# A nanobody against the helical face of a GSKIP domain protein

How does a nanobody cover an oily, helical surface without stranding the charges at its edge? That is the problem posed by this site on a GSKIP domain-containing protein from Brachycera. Aromatic and aliphatic side chains line the face, while aspartate, lysine and arginine nearby need either water or polar partners.

All structures and outcomes here are computed from predicted interfaces, not measured.

Target: MENNVNIHPQDEEIIDWRDEAIAIINDVKPHVSEVFISEKLESNNFHIFLNLRTLENRKCCVKVSGSGFQIAGEEYDTTDALTENPEDVFETPYALLTTISEGYVQSFASKLAERMNALA

Starting nanobody: DVQLVESGGGSVQAGGSLRLSCAASGKTLSKYAMGWFRQAPGKEREGVAAGFLPISLTYYADSVKGRFTVSLDNAENTVYLQMNSLKPEDTALYYCAAIPMGPPTSASLSELAYWGQGTQVTVSS

Structure prediction before any mutation:
């Protein structure tokens, strides 16, 4: 009669948002100083958090959800900057990074020029 | 797969204007820039202009800056090249391309790119 304590909820939400987070990380990491999943903030079926440092050494924590991308905090592993204002949510990680990092824009522009030259 | 269909090529006098269009169909190209290349007879292909819509990023070859403008219409999934102040040196076959911008993979850049069939632009003096 003691096995009921050992039944665990399925961890499906971590797996889903973790896969999405890994794809986002691989996509943006060449253009930032670092980016990684927050291990201190919990993920669930609805969101995951990424810690990010721009090429300008600006740190932030980003909430990733079905609604998009939002600055959660101005430091790693923080949520004290979260708002419920829809205007604070970006549709893509590119839009968020373009707003906060000129270095990201410059790095991405260099990649476009390189790829144009390589396909010529 | 993705299909790219160019239109708008033709013949004009020097100083004239043309607008090229490239409609993309198939899967979403969220990690691709859309742009234009050209190749004149006996010359190497060269990049002309490109845009990456999510961040409004553009690229222009030095030879066309100030004369050509690339724009994207996300709703129509179409890229345009407005060509003003055309010169005989702009005579070429113009190709629309989808340029991969995602992380490196085992596939080469050329294998991941998509190309249109080309549209001829002829500028007479």
């Amino acid at each position: 009669m003691e096995n009921n304590v050992n039944i665990h909820p399925q961890d499906e939400e971590i797996i889903d948002w973790r896969d999405e987070a890994i794809a986002i990380i691989n996509d943006v990491k060449p253009h930032v100083s670092e980016v990684f999943i927050s291990e201190k903030l919990e993920s669930n079926n609805f969101h995951i958090f990424l810690n990010l440092r721009t090429l300008e050494n600006r740190k932030c924590c980003v909430k990733v959800s079905g609604s998009g991308f939002q600055i959660a905090g101005e430091e790693y592993d923080t949520t004290d900057a979260l708002t419920e204002n829809p205007e604070d949510v970006f549709e893509t990680p590119y839009a968020l990074l373009t707003t906060i990092s000129e270095g990201y824009v410059q790095s991405f522009a260099s990649k476009l020029a390189e790829r144009m030259n390589a396909l010529a | 797969d993705v299909q790219l269909v160019e239109s708008g090529g033709g013949s004009v006098q020097a100083g004239g204007s043309l607008r090229l269009s490239c409609a993309a169909s198939g899967k979403t190209l969220s990690k691709y820039a859309m742009g234009w290349f050209r190749q004149a007879p006996g010359k190497e292909r060269e990049g002309v202009a490109a845009g990456f819509l999510p961040i409004s990023l553009t690229y222009y070859a030095d030879s066309v800056k100030g004369r050509f403008t690339v724009s994207l219409d996300n709703a129509e999934n179409t890229v345009y090249l407005q060509m003003n102040s055309l010169k005989p040196e702009d005579t070429a076959l113009y190709y629309c391309a989808a340029i991969p911008m995602g992380p490196p993979t085992s596939a080469s850049l050329s294998e991941l790119a998509y190309w249109g069939q080309g549209t001829q632009v002829t500028v007479s003096s």

Numbering runs sequentially along each chain, not by an antibody scheme. Changes are always in the binder, and target residues are identified as such. Each variant is compared with the reference, the best design so far, which is initially the starting nanobody.

## The binding loops across the helical face

Q: What does A33M/A113P, in CDR1 and CDR3, do?

A: The predicted effect is negative. M33 packs on target L112 and M116, where alanine only grazed L112, and P113 keeps alanine's contact with target L119. However, binder I99, G102 and L109 each lose an interaction, so the added bulk or stiffer backbone may disturb CDR3.

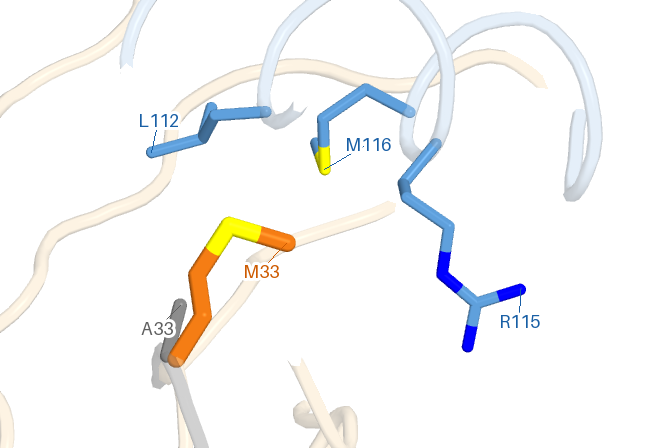
A33M beside target L112, R115 and M116, with the old binder laid onto the new pose; close-ups show old side chains gray, new ones orange and target residues blue. Dashes in these pictures mark polar contacts in a single prediction; the text counts only contacts that most of the models share.

Q: How does L57T/I99S, in CDR2 and CDR3, fare?

A: It falls far behind in the prediction, and no reliable binding pose emerges. In the reference, L57 covers target F108, A109 and L112, while I99 covers target M116 and L119. Small, polar replacements probably strip away too much hydrophobic packing, though their separate costs are unknown.

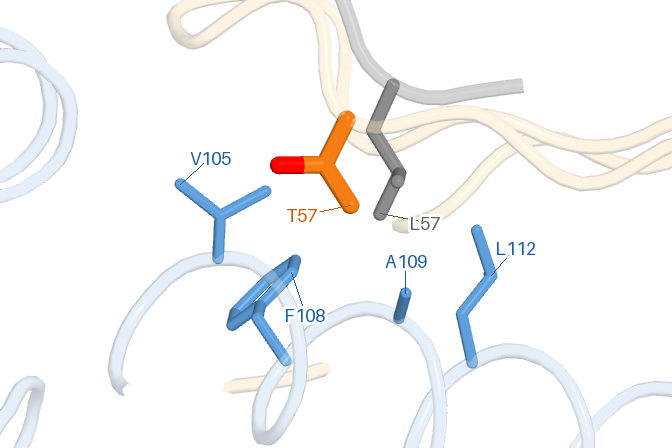
L57T with target V105, F108, A109 and L112.

Q: What follows from M101K/G102W in CDR3?

A: It is predicted to be damaging. K101 gives up methionine's packing on target F108, K111 and L112, gaining a salt bridge to target D27 and hydrogen bonds to Y94 and R115. W102 replaces glycine's backbone bond with packing on target P30 and K111. Binder P103 leaves target N26 and D27. The gains apparently fail to repay the lost packing.

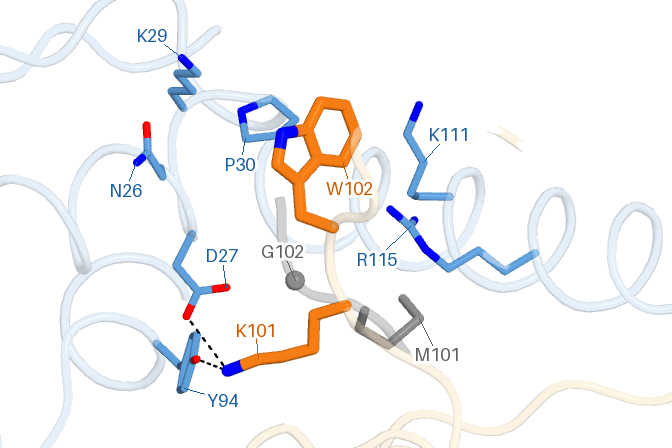
M101K/G102W with target D27, P30, Y94, K111 and R115.

Q: What about S30D/I55E, which adds acids to CDR1 and CDR2?

A: This variant comes out behind in the prediction. S30 only brushed target Y94, and D30 finds no lasting partner. E55 keeps isoleucine's contacts with target Y94 and F108, loses T98 and hydrogen-bonds to Y104. Removing water from a carboxylate among these rings may cost more than that bond returns.

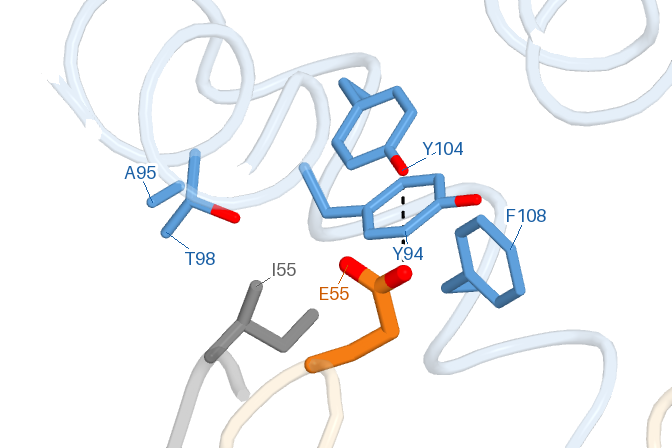
I55E with target Y94, T98, Y104 and F108.

## CDR3 and the neighbouring loops

Q: What happens with two arginines in CDR3, G102R/A113R?

A: The predicted effect is negative. R102 forms a salt bridge with target D27, but the backbone bonds from binder positions 101 and 102 to target K111 disappear. R113 loses alanine's contact with target L119, and binder L109 leaves target R115. The salt bridge seems insufficient to offset looser packing.

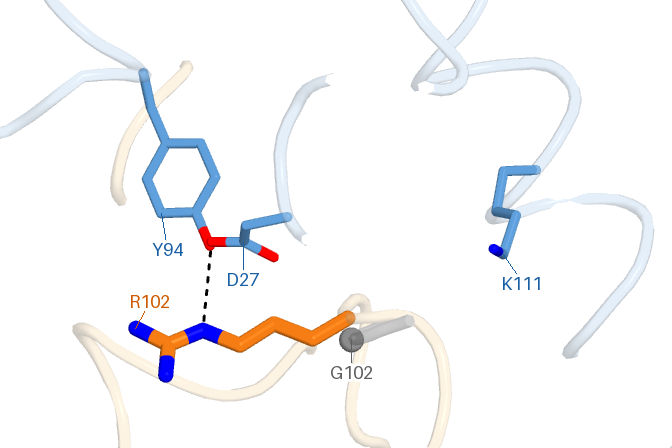
G102R with target D27, Y94 and K111.

Q: And with G102N/A113S at the same positions?

A: The pair is predicted to be tolerated, about level with the reference, which stays in place. S113 still packs on target L119. N102 only skims target D27 and Y94, and both backbone bonds to target K111 go again. Those bonds therefore look dispensable.

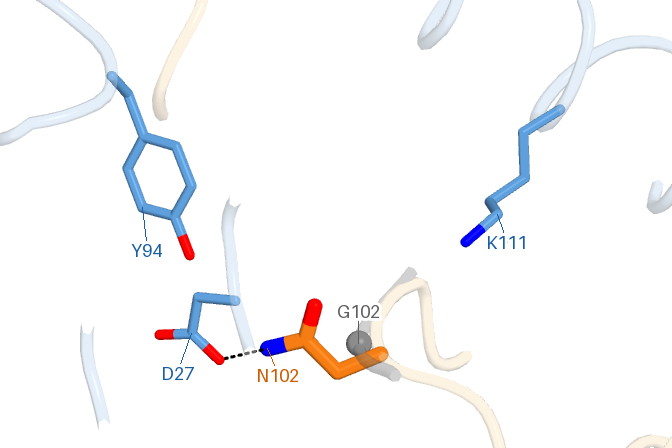
G102N with target D27, Y94 and K111.

Q: How does K31L/M101Y, in CDR1 and CDR3, compare?

A: It is predicted to be severely damaging. L31 cannot keep lysine's salt bridge to target D27. Y101 retains target F108 but moves from K111 and L112 toward T98 and V105. The whole pose shifts, costing binder F37 its contact with target A120 and binder R45 its bond to target L119. Either change could be responsible.

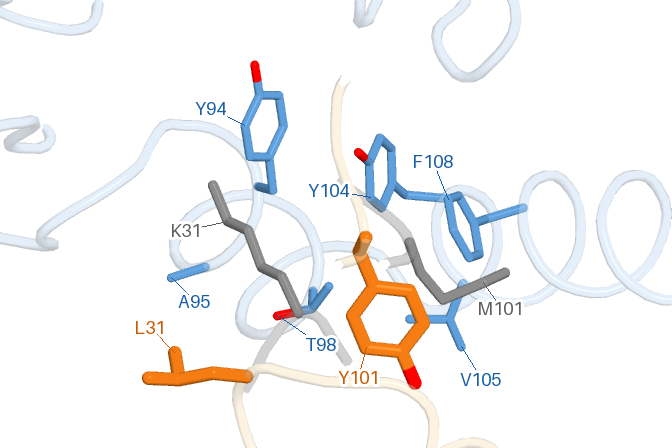
M101Y/K31L with target Y94, A95, T98, Y104, V105 and F108, the old binder laid onto the new pose.

Q: What is the effect of L57E/S110N, in CDR2 and CDR3?

A: The prediction puts it behind. E57 keeps only target A109, losing leucine's contacts with F108 and L112. N110, like serine, hardly reaches target L119. The likelier cause is position 57, where a charge now faces nonpolar surface.

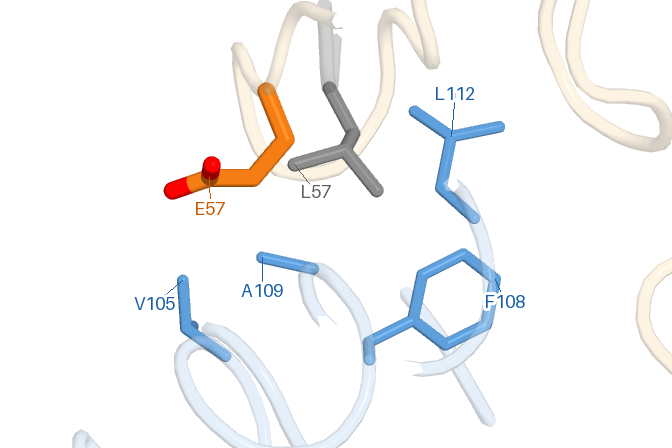
L57E with target V105, F108, A109 and L112.

Q: Where does A50V/L109R, in CDR2 and CDR3, land?

A: Its predicted effect is negative. V50 meets target L112 and M116 just as alanine did, while R109 loses leucine's packing on target R115 and L119. The pose shifts. Repulsion from target R115 is plausible, as is crowding by valine.

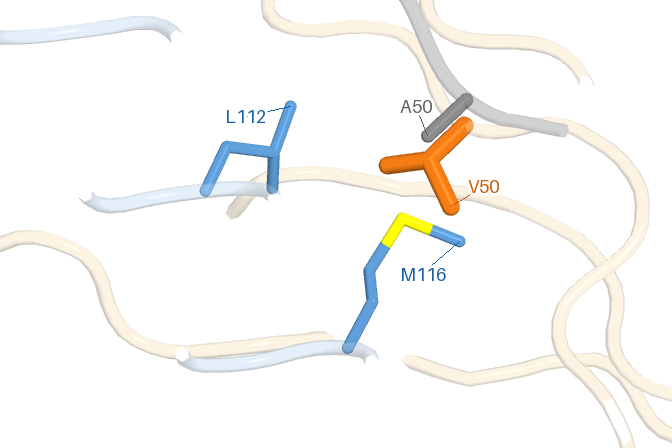
A50V with target L112 and M116.

## Around the aromatic patch and D27

Q: What does I55M/G102H, in CDR2 and CDR3, bring?

A: It comes out ahead in the prediction. M55 keeps target Y94 and F108 and exchanges T98 for Y104 and V105. The backbone at 102 now bonds to target R115 instead of K111. Flexible, uncharged methionine plausibly fits the aromatic patch well, but the credit cannot be divided. Both changes enter the reference.

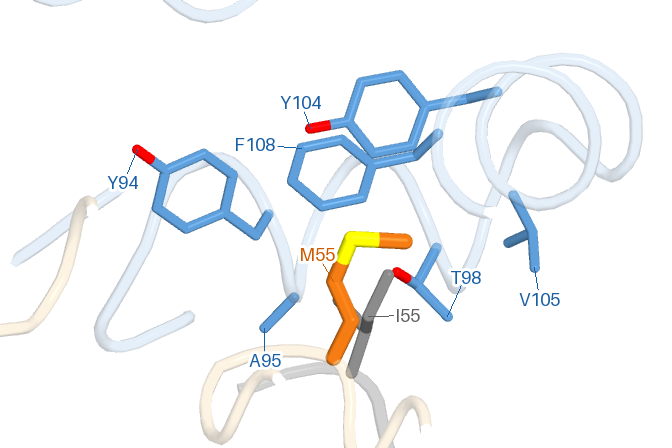
I55M with target Y94, T98, Y104, V105 and F108.

Q: How does K31G/S110Q, in CDR1 and CDR3, turn out?

A: The predicted effect is strongly negative, and the binder cannot be placed with confidence. Glycine removes the lysine that packed and paired with target D27, and may loosen CDR1. S110 had little contact to lose, so position 31 is the likelier cause.

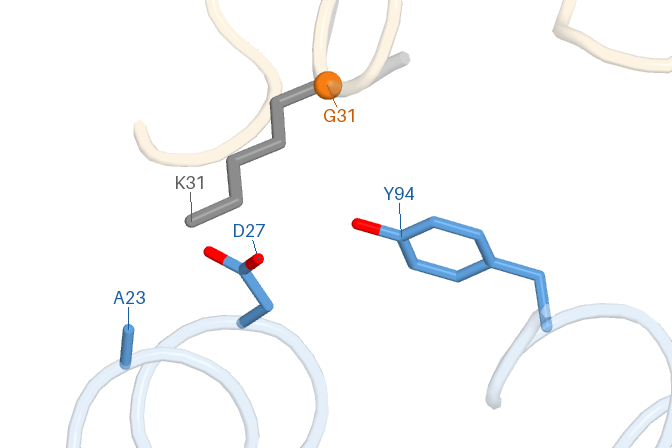
K31G with target A23, D27 and Y94, the variant laid onto the earlier design's pose.

Q: What comes of F52G/S110M, in CDR2 and CDR3?

A: It is predicted to be damaging. M110 packs on target L119, which serine scarcely reached, but G52 loses the ring that lay against target Y94 and F108. Binder M55 also leaves Y94, and binder K31 loses its salt bridge. The ring may help position its neighbours.

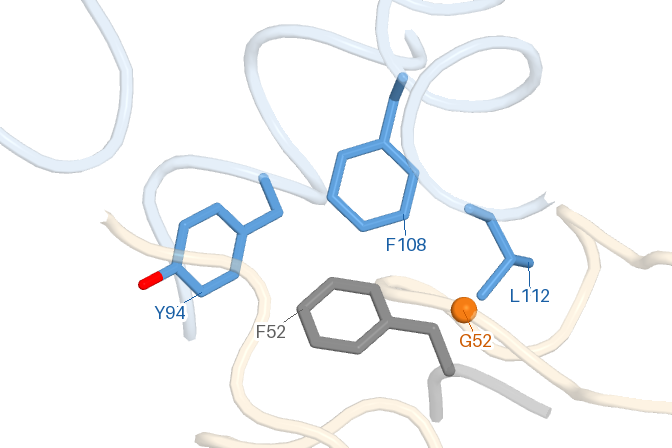
F52G with target Y94, F108 and L112.

Q: What about F52I/M55V, two branched side chains in CDR2?

A: The variant trails by a wide margin in the prediction. I52 keeps target F108 but loses Y94, and V55 largely withdraws from the patch methionine covered. Binder H102 gains contacts there, but the K31 salt bridge breaks. Hydrophobicity without reach or the right shape appears insufficient.

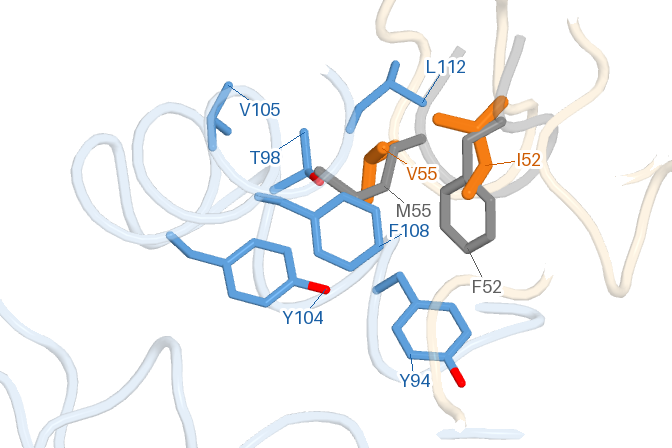
M55V/F52I with target Y94, T98, Y104, V105, F108 and L112.

Q: What happens when P54L/P103F replaces prolines in CDR2 and CDR3?

A: The predicted effect is strongly negative. L54 loses proline's contact with target Y94, and F103 moves from target N26 to F108 and R115. The pose shifts and the binder's K31 salt bridge goes. Proline restricts the backbone, so one or both loops may have lost a useful shape.

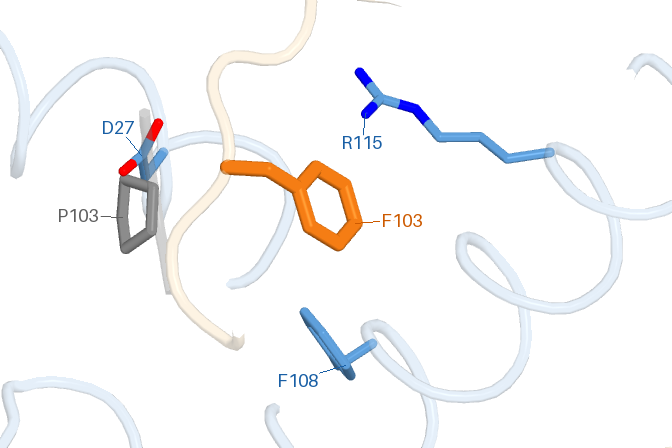
P103F with target D27, F108 and R115, the old binder laid onto the new pose.

Q: How does F52R/Y59V, both in CDR2, perform?

A: It comes out behind in the prediction. R52 still packs on target Y94 and F108, adding a hydrogen bond to Y94 and a salt bridge to D27, while binder K31 loses its own. V59 keeps target L112 and gains A109 but uncovers A113 and M116. Swapping salt-bridge partners probably gains little against the lost aromatic coverage.

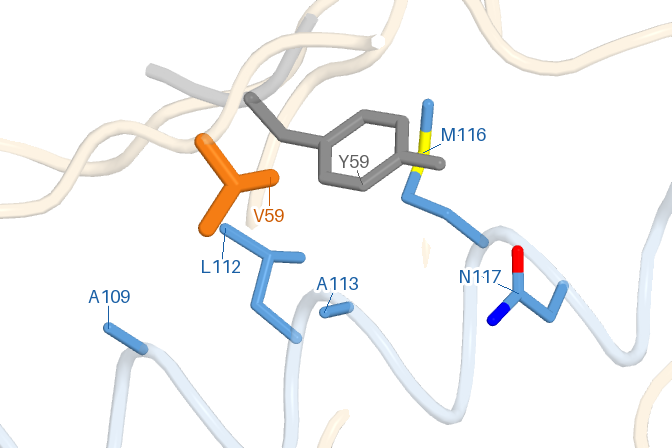
Y59V with target A109, L112, A113 and M116.

## CDR3 and the C-terminal helix

Q: What does M101I/H102T do in CDR3?

A: It is predicted to be advantageous. I101 keeps target F108, trades K111 and L112 for Y94, and bonds through its backbone to target R115. T102 retains histidine's backbone bond to R115 and adds a hydrogen bond to target D27. The pair seems to satisfy both oily and polar surfaces, and both changes are carried forward.

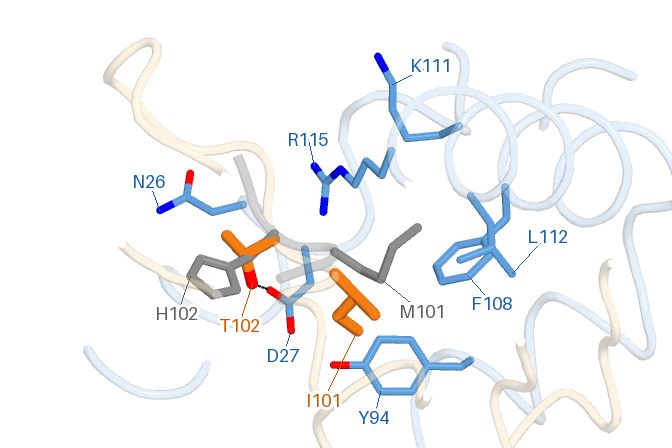
M101I/H102T with target D27, Y94, F108, K111, L112 and R115.

Q: What results from L57W/A113Y, in CDR2 and CDR3?

A: It is predicted to be severely damaging. W57 trades target F108 for L112, and Y113 replaces packing on target L119 with a bond to the target's R115 backbone. Binder F37, R45 and A50 lose contacts with target A120, L119 and L112, respectively. The large rings may wedge the partners apart.

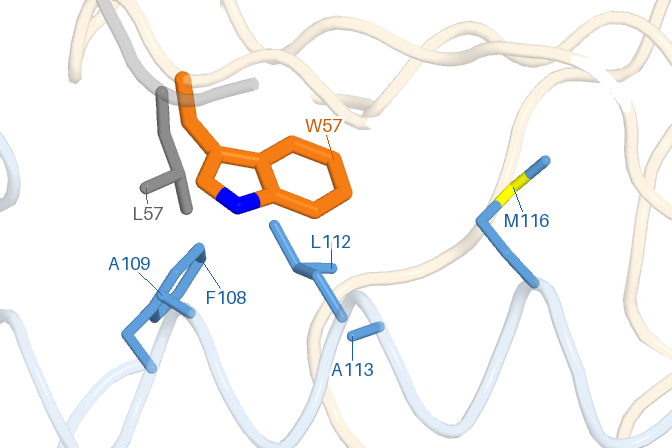
L57W with target F108, A109, L112, A113 and M116.

Q: How does L109I/S110M, both in CDR3, compare?

A: The predicted effect is negative. I109 keeps target R115 but loses L119, which M110 now packs against. The contacts change too little to explain the outcome clearly, though leucine's shape may fit better at 109.

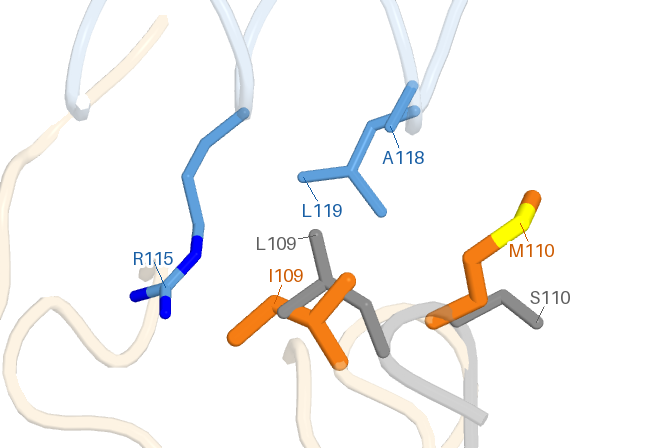
L109I/S110M with target R115, A118 and L119.

## What the target wants

The best design carries I55M/M101I/G102T relative to the start. It comes out far ahead of that nanobody in the prediction, with a confidently modelled interface.

Final nanobody: DVQLVESGGGSVQAGGSLRLSCAASGKTLSKYAMGWFRQAPGKEREGVAAGFLPMSLTYYADSVKGRFTVSLDNAENTVYLQMNSLKPEDTALYYCAAIPITPPTSASLSELAYWGQGTQVTVSS

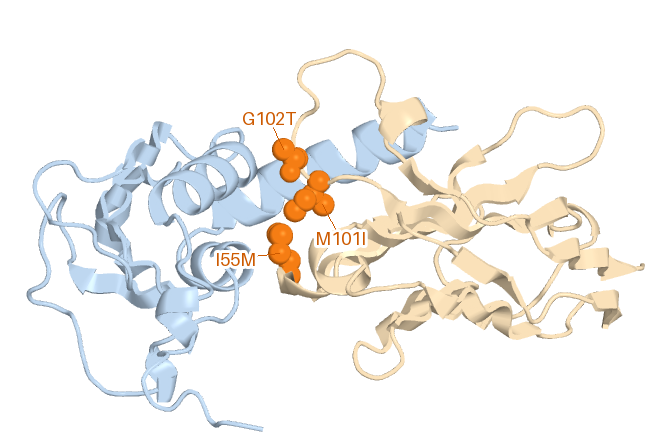
The final complex, with the target pale blue, the binder pale orange and side chains that differ from the start as orange spheres.

The predictions favor well-fitted nonpolar coverage. Against the target's aromatic patch of Y94, Y104 and F108, the binder uses a ring at 52, proline at 54, flexible methionine at 55, leucine at 57 and isoleucine at 101. Along target L112, M116 and L119, it uses F37, A50, Y59, I99, L109 and W115, with a small residue at 113 and R45 bonding to the target backbone.

At the polar edge, the favored binder offers a small hydroxyl side chain at 102 to target D27 and backbone bonds from 100–102 to target R115. Binder K31 seems worth keeping, since both variants replacing it fall far behind, although its role in the final model is uncertain.

Because changes came in pairs, each position's preference is an inference. The predictions argue against acids at binder positions 55 and 57, shrinking the rings at 52 and 59, bulky residues at 113, replacing the prolines at 54 and 103 together, and giving up packing to gain a salt bridge.